The target is coiled-coil-helix-coiled-coil-helix domain-containing protein 7 from Apocrita, possibly a single domain of it. Its site is a helical surface that mixes hydrophobic and charged side chains, and the binder is a nanobody. All structures and binding effects here are computed predictions, with no experimental measurements behind them.

Target sequence: MAKNRSEIEAAKQQLILDNPCHEESEGSRRCLEKNNYNYDACTLYFDNFKACKKFWNEVKWSRKRQGITPPLPLPDDRKKIKAEYMEKMRR

Starting nanobody: QLQLVESGGGLVQAGGSLRLSCTASGSTYRAGWFRQGPGKEREFVAVINGDGGTTYYVDSVKGRFTISRDNAKNTLYLQMNSLKSEDTAVYYCAAVVSKENLRLYWGKGTRVTVSS

Computed backbone of the complex, before any changes:
């Protein structure tokens, strides 16, 4: 059965909820598609995706140790929490 | 925060040459050039490793464009020869700081217009 437009949008929103690096992942995927899957052309996008994953994994780990739920912040909170952790990591 | 500033863009006739520069506020590891033409998505042009020895180019610019770097000056270059109208775009410098900090930084871009 073919998915309608509202089901497609709901699935997209769930991917964003589960993956704080969804945009970075999409950037890598689009680069590969445009470059015939030549990985060398897209190494800077891969670097960026790795950095995003590392950052949010550290945030999740920190929050789990503190007993904060949910460990992965909800999308609405991510901008603020990113700013807080970036400032903390400058010390 | 790494800052990247491009320069060298301008208006040039088809068949001409132009050299773009990108000055970084500190050292970089992998760096490259991207471009966004009118009505198009940003696309890869060229990338160079930190040591300057390994480069890769999109097929449409091979043999015409040369990426290089001067690590003493924290500067990335793009020499563009045999320019064509399809090379018209805003050119963006992009770089990551080190193997340990792979966050990608972007410049604000420099415009290149190739006229007939």
């Amino acid at each position: 059965m073919a998915k309608n437009r509202s089901e497609i949008e709901a699935a997209k929103q769930q991917l964003i909820l589960d993956n704080p690096c969804h945009e970075e992942s999409e950037g890598s995927r689009r680069c590969l598609e445009k470059n015939n899957y030549n990985y060398d052309a897209c190494t800077l996008y891969f670097d960026n995706f790795k950095a995003c994953k590392k950052f949010w994994n550290e945030v999740k780990w920190s929050r789990k140790r503190q007993g904060i739920t949910p460990p992965l912040p909800l999308p609405d909170d991510r901008k603020k929490i990113k700013a807080e952790y970036m400032e903390k990591m400058r010390r | 925060q790494l800052q990247l500033v491009e320069s060298g863009g301008g208006l040039v006739q088809a068949g001409g040459s132009l050299r773009l520069s990108c000055t970084a506020s500190g050292s970089t590891y992998r760096a490259g050039w991207f471009r966004q033409g009118p009505g198009k998505e940003r696309e890869f042009v060229a990338v160079i490793n930190g040591d300057g020895g390994t480069t890769y180019y999109v097929d449409s610019v091979k043999g015409r464009f040369t990426i290089s770097r001067d690590n003493a000056k924290n500067t990335l270059y793009l020499q563009m020869n045999s320019l064509k109208s399809e090379d018209t775009a805003v050119y963006y410098c992009a770089a990551v700081v080190s193997k340990e900090n792979l966050r990608l930084y972007w410049g604000k871009g420099t415009r290149v217009t190739v006229s007939s």

Numbering runs sequentially along each chain, without an antibody scheme. At the start, binder F34, V47 and L104 gather around target L44, binder F44 rests on target A41, and binder R30 forms a salt bridge with target D47. Each design is made from the best one so far, called the parent.

## Design 1

What does L102→E do in the binder's third loop, CDR3?

It is predicted to be damaging. L102 lies against target D47 and K50, whereas the glutamate version has no reliable placement. A negative charge beside D47 may be unwelcome despite the nearby lysine.

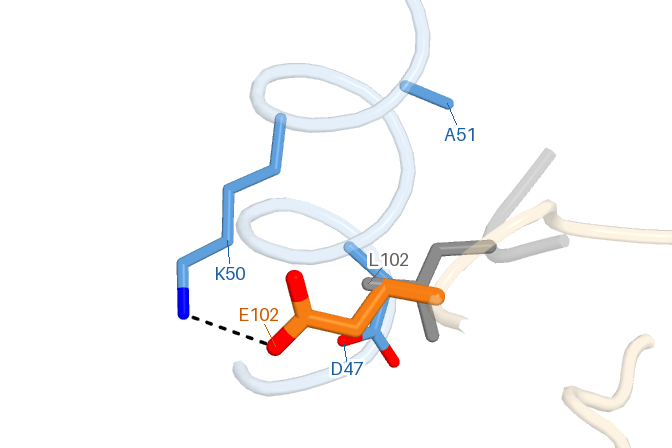
L102→E beside target D47, K50 and A51, with the old side chain gray, the new one orange and target residues blue. Dashes in these pictures mark polar contacts in a single prediction; some don't hold up in repeat predictions, and the text doesn't count them.

## Design 2

How does Y56→L, at the edge of CDR2, fare?

The modelled interface deteriorates. Y56 hydrogen-bonds to target N38 and also touches D40 and A41. Leucine offers neither a ring nor a polar group, which may explain why the pose becomes uncertain.

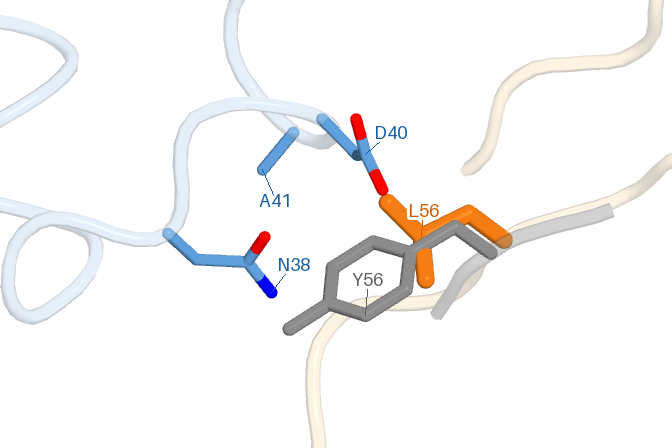
Y56→L beside target N38, D40 and A41.

## Design 3

What follows from Y56→H + E100→Q + N101→D?

The combination is predicted to be advantageous and becomes the parent. Of tyrosine's target partners, H56 keeps only D40. In CDR3, position 100 still just grazes target K54, and 101 has no lasting contact before or after. These contacts do not explain the gain, and this design cannot assign it to one edit.

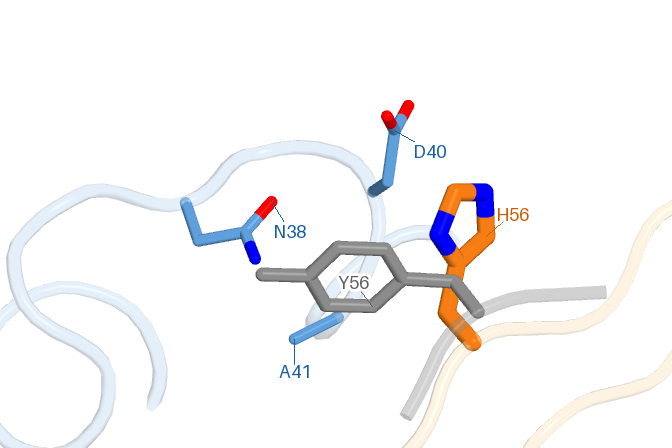
Y56→H with target N38, D40 and A41.

## Design 4

What is the effect of V96→Y, early in CDR3?

The modelled interface deteriorates sharply. V96 sits against target L44 and D47, and with tyrosine no dependable pose emerges. The ring is probably too bulky for this central position.

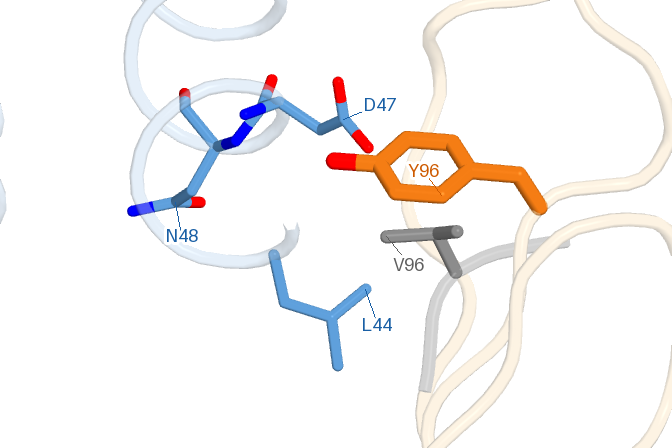
V96→Y near target L44, D47 and N48.

## Design 5

How does H56→Y + L102→P + R103→L compare with the parent?

It is predicted to be damaging. In the parent, H56 meets target D40, L102 meets D47 and K50, and R103 meets A51. The variant cannot be placed with confidence, so the responsible edit is unclear.

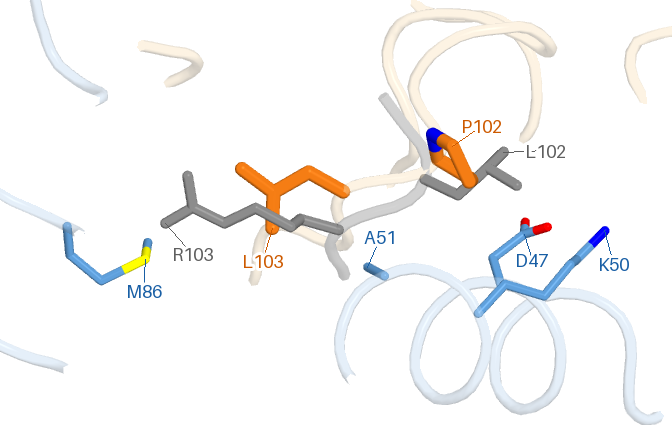
L102→P + R103→L near target D47, K50, A51 and M86.

## Design 6

What happens with H56→Y + L102→N?

The pair is predicted to be severely damaging. The parent's contacts with target D40, D47 and K50 give way to an uncertain pose. Polar asparagine may replace leucine's packing poorly, though the edit at 56 could also contribute.

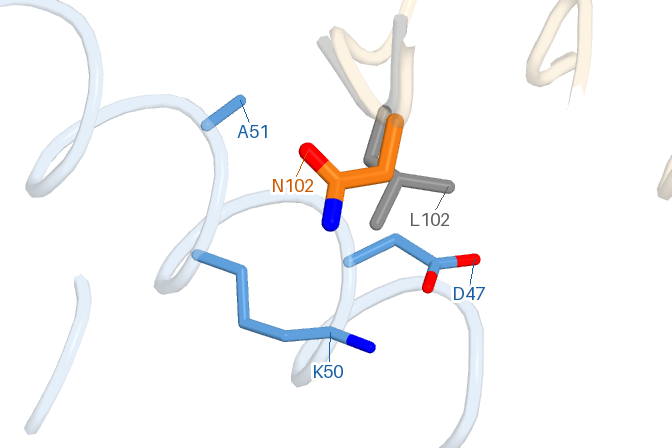
L102→N beside target D47, K50 and A51.

## Design 7

Where does A31→Y + A94→F + L104→V lead?

The modelled interface deteriorates, leaving no trustworthy pose. Both alanines, at the bases of CDR1 and CDR3, only brush target L44, while L104 lies against L44 and N48 and makes a backbone hydrogen bond to N48. Two new rings may crowd this region, or valine may reach too little of it.

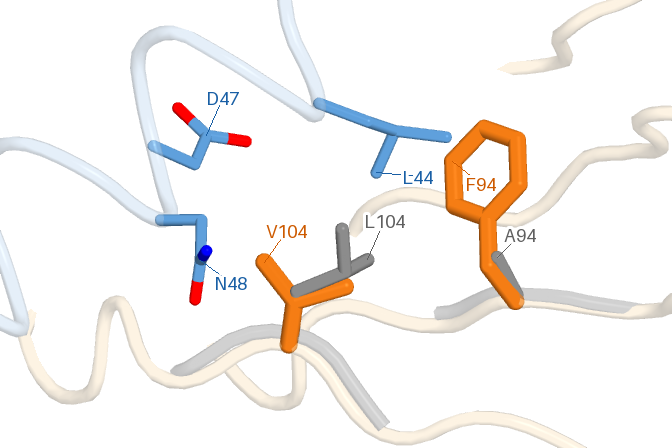
L104→V + A94→F overlaid on the parent's pose, near target L44, D47 and N48.

## Design 8

What does R30→L + G32→S + H56→S do?

Heavy damage is predicted. R30, in CDR1, hydrogen-bonds to target T43, leans on L44 and pairs with D47; binder G32 skims L44, and H56 touches D40. The variant has no reliable placement. Losing arginine's polar bonds is a plausible cause, but it is not isolated here.

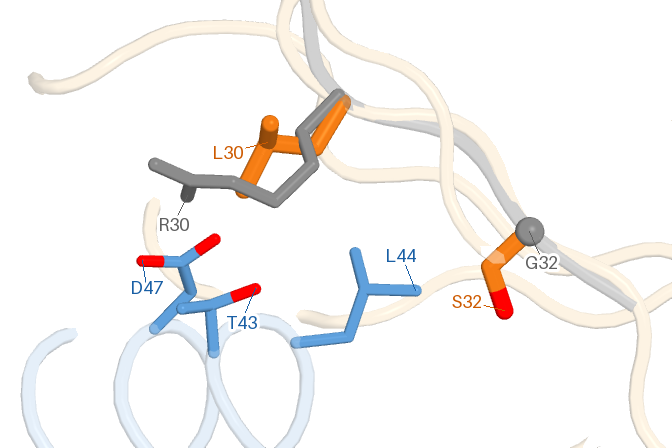
R30→L + G32→S overlaid on the parent's pose, near target T43, L44 and D47.

## Design 9

How does R30→H fare alone?

The modelled interface deteriorates greatly, and the pose is unresolved. Histidine is shorter than arginine and mostly neutral, so it probably cannot replace the salt bridge to target D47.

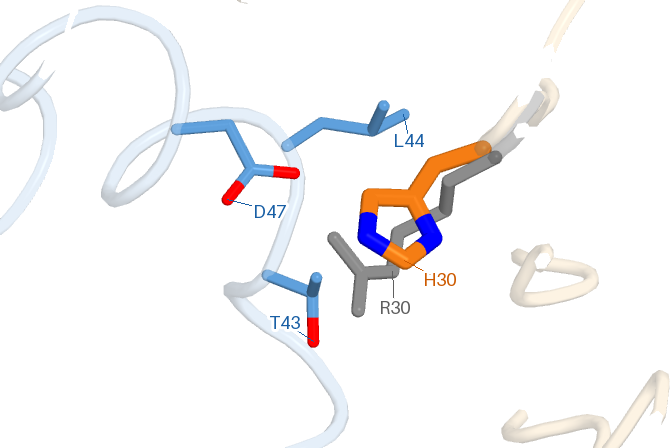
R30→H beside target T43, L44 and D47.

## Design 10

What does L102→P do by itself?

The modelled interface improves, and the edit is carried forward. Position 102 leaves target D47 and K50, settles against C52, F55, K82 and M86, and makes a backbone hydrogen bond to N48. Proline's rigid ring may shape the loop to suit this largely hydrophobic patch.

Binder L104 trades target L44 for Y45 and loses its own backbone bond to N48, while binder R103 approaches the like charge of target K82. Design 5 also carried this proline, which shows how companion edits can mask a gain.

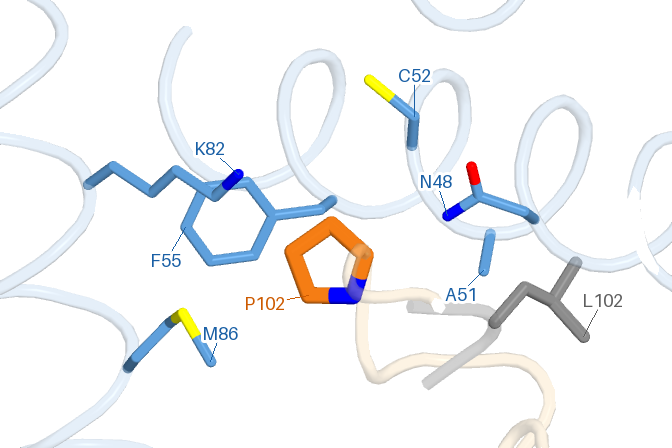
L102→P, with the old binder overlaid on the new pose, among target N48, C52, F55, K82 and M86.

## Design 11

What comes of P102→N?

It is predicted to be strongly damaging, with no credible pose remaining. Asparagine probably supplies neither proline's backbone restraint nor its nonpolar surface against target C52, F55 and M86.

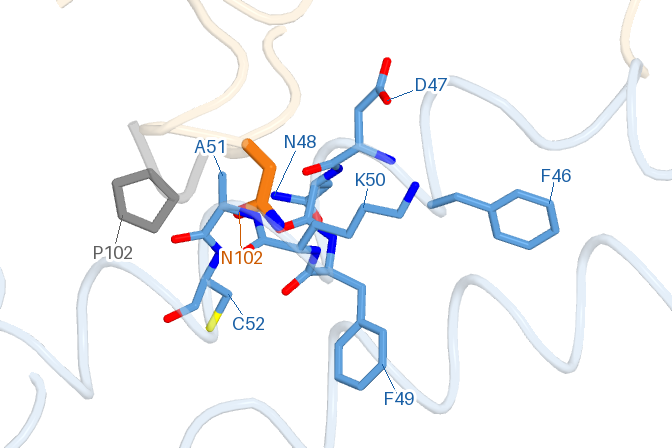
P102→N overlaid on the parent's pose, along target F46 to C52.

## Design 12

How does H56→Y behave as a single edit?

The modelled interface deteriorates steeply. In this parent, H56 hydrogen-bonds to target D40; tyrosine bonds to N38 instead and touches D40 and A41. Binder R42 gains a backbone bond to target K34 and L104 regains L44, but P102 loses its bond to N48 and its packing against C52 and K82. The larger ring may shift the binder at CDR3's expense.

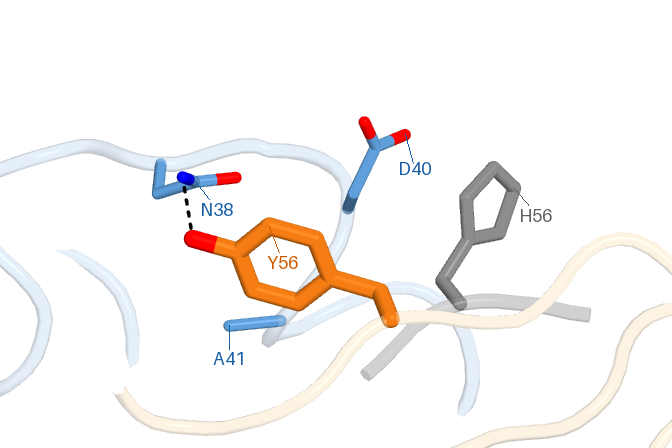
H56→Y beside target N38, D40 and A41.

## Design 13

What is the result of L104→K, late in CDR3?

The edit is predicted to be very damaging. L104 rests on target Y45 and N48, and the lysine version cannot be placed reliably. Burying a charge there is probably costly.

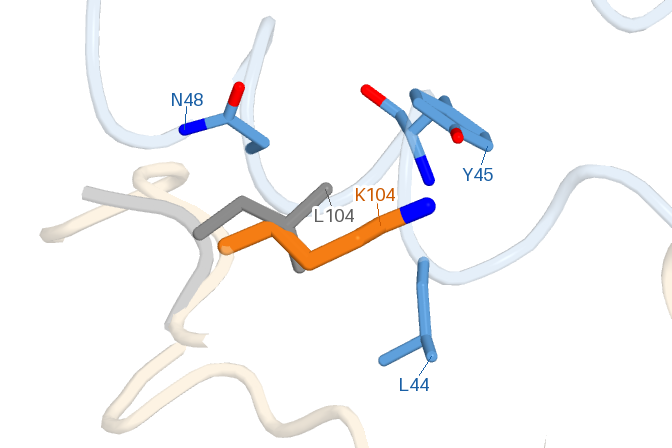
L104→K overlaid on the parent's pose, near target L44, Y45 and N48.

## Design 14

What happens with R30→F + K99→M + P102→T?

The modelled interface deteriorates drastically, and the binder adopts a different pose. Binder F30 lacks the salt bridge to target D47 and lies on L44, Y45 and N48. Position 99 moves from grazing target A51 and K54 to touching E23, while T102 leaves proline's patch for the target's own R30 and C31. Removing two likely anchors together may explain the move.

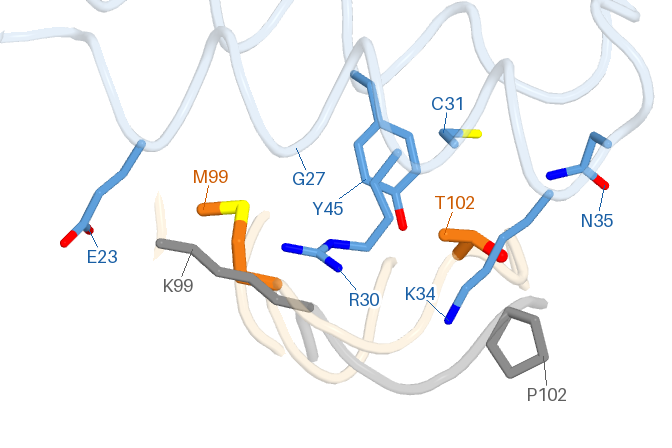
P102→T + K99→M, with the old binder overlaid on the new pose, near target E23, R30 and C31.

## Design 15

How does V47→N, at the start of CDR2, fare?

It is predicted to be advantageous and joins the parent. Valine touches target L44, whereas asparagine hydrogen-bonds to T43 and the backbone of D40. Binder L104 also recovers its contact with L44. The amide seems to suit the polar border of this hydrophobic patch.

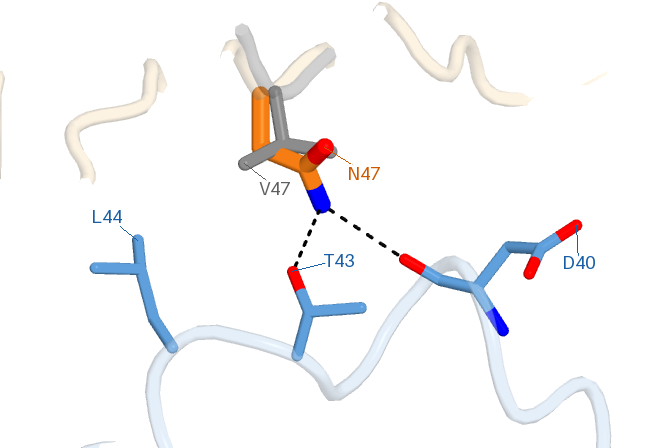
V47→N beside target D40, T43 and L44.

## Design 16

What does V97→R + R103→L do in CDR3?

The modelled interface improves, and both edits are kept. V97 has no stable contact, and R97 only brushes target M89. Position 103 lies on target M86 before and after. Leucine may suit methionine better and removes a positive charge near target K82, but neither edit is tested alone.

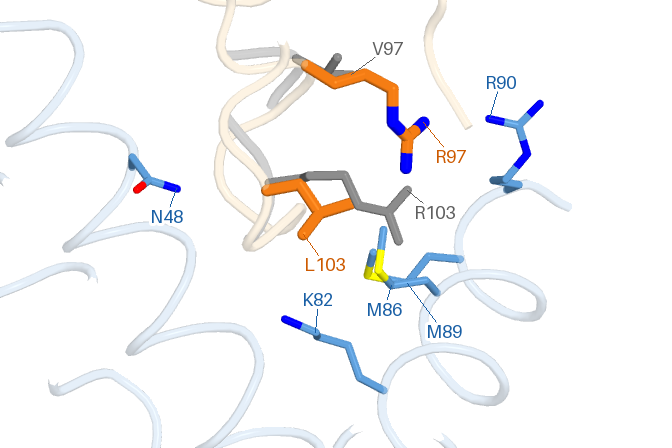
R103→L + V97→R near target K82, M86, M89 and R90.

## Design 17

Where does A31→L + A94→N + L103→A lead?

The set is predicted to be highly damaging, and the pose becomes uncertain. Larger residues replace two alanines that skim target L44, while position 103 loses most of the side chain that meets M86. Crowding, lost packing or both could be responsible.

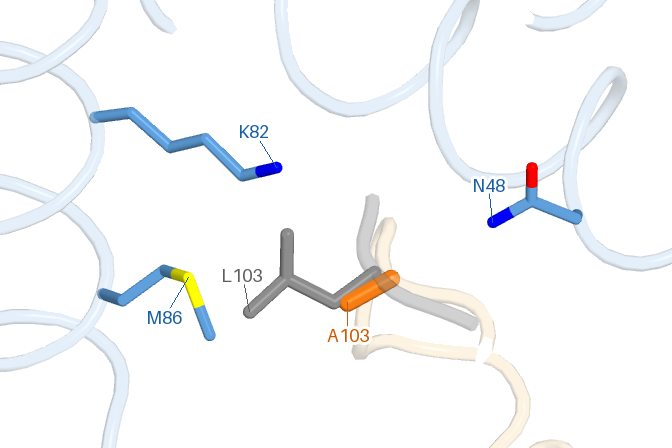
L103→A near target N48, K82 and M86.

## Design 18

What is the effect of Q100→R, midway along CDR3?

It is predicted to be tolerated, with essentially no change, so the parent stays. Arginine keeps glutamine's contact with target K54, reaches M89 and forms a salt bridge with E58. The cost of desolvating a charge beside K54 may cancel these additions.

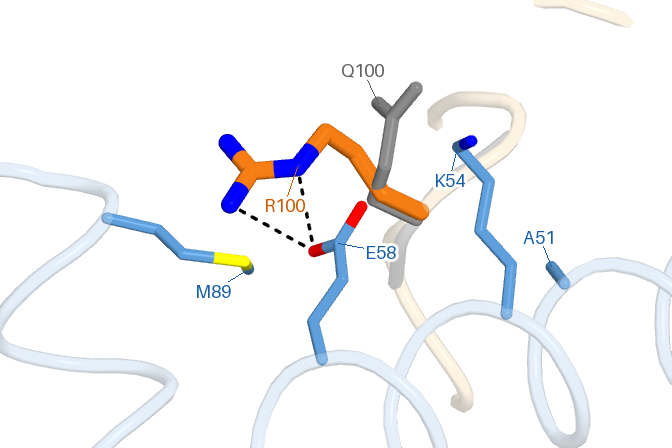
Q100→R among target A51, K54, E58 and M89.

## Design 19

How does D101→E + P102→G compare with the parent?

The modelled interface deteriorates severely, with no dependable pose. D101 only grazes target A51, M86 and M89, whereas P102 nestles against C52, F55, K82 and M86. Glycine's flexibility and missing side chain are the likelier cause, though the edits are not separated.

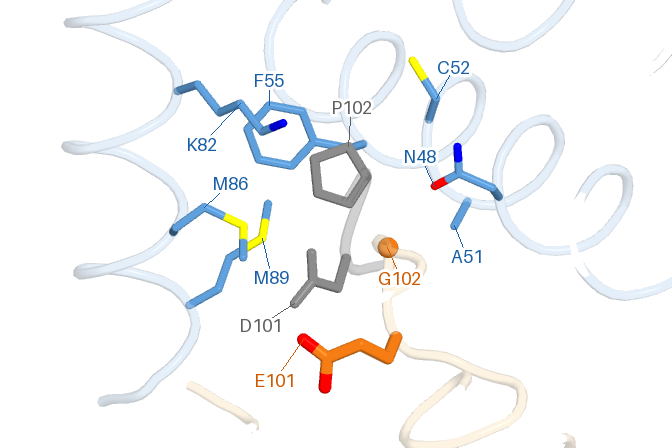
P102→G + D101→E near target N48, C52, F55, M86 and M89.

## What the predictions favor

Design 16 is the best overall, with a modelled interface far better than the starting one. It carries V47→N + Y56→H + V97→R + E100→Q + N101→D + L102→P + R103→L.

Final nanobody: QLQLVESGGGLVQAGGSLRLSCTASGSTYRAGWFRQGPGKEREFVANINGDGGTTHYVDSVKGRFTISRDNAKNTLYLQMNSLKSEDTAVYYCAAVRSKQDPLLYWGKGTRVTVSS

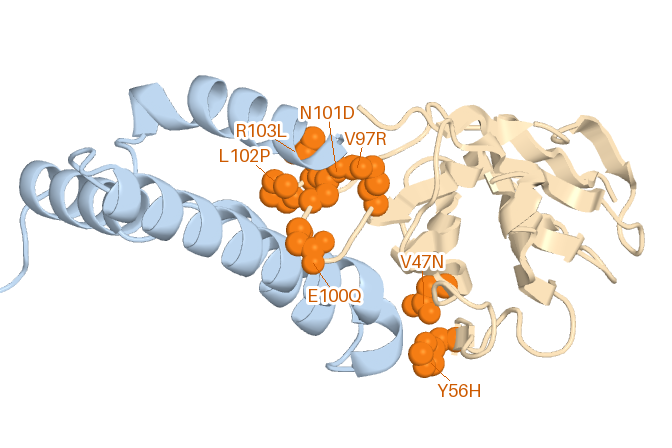
The whole final complex, with the target pale blue, the binder pale orange and side chains that differ from the start as orange spheres.

The predictions favor nonpolar cover for two target patches. Binder F34, V96 and L104 surround target L44, with binder F44 on neighboring A41. Binder P102 fits against target C52, F55, K82 and M86 and makes a backbone bond to N48, while L103 adds packing on M86.

Around these patches, they favor specific polar partners: arginine at binder position 30 for target D47, and asparagine at 47 and histidine at 56 for target D40. Binder E41 and the backbone of R42 engage target K34, though neither is tested by an edit. Position 100 accepts glutamine or arginine.

They disfavor replacing binder P102 or R30, putting tyrosine or leucine at 56, adding a bulky ring at 96, and placing lysine at 104. Enlarging A31 and A94 also looks risky, although that evidence comes only from combined edits.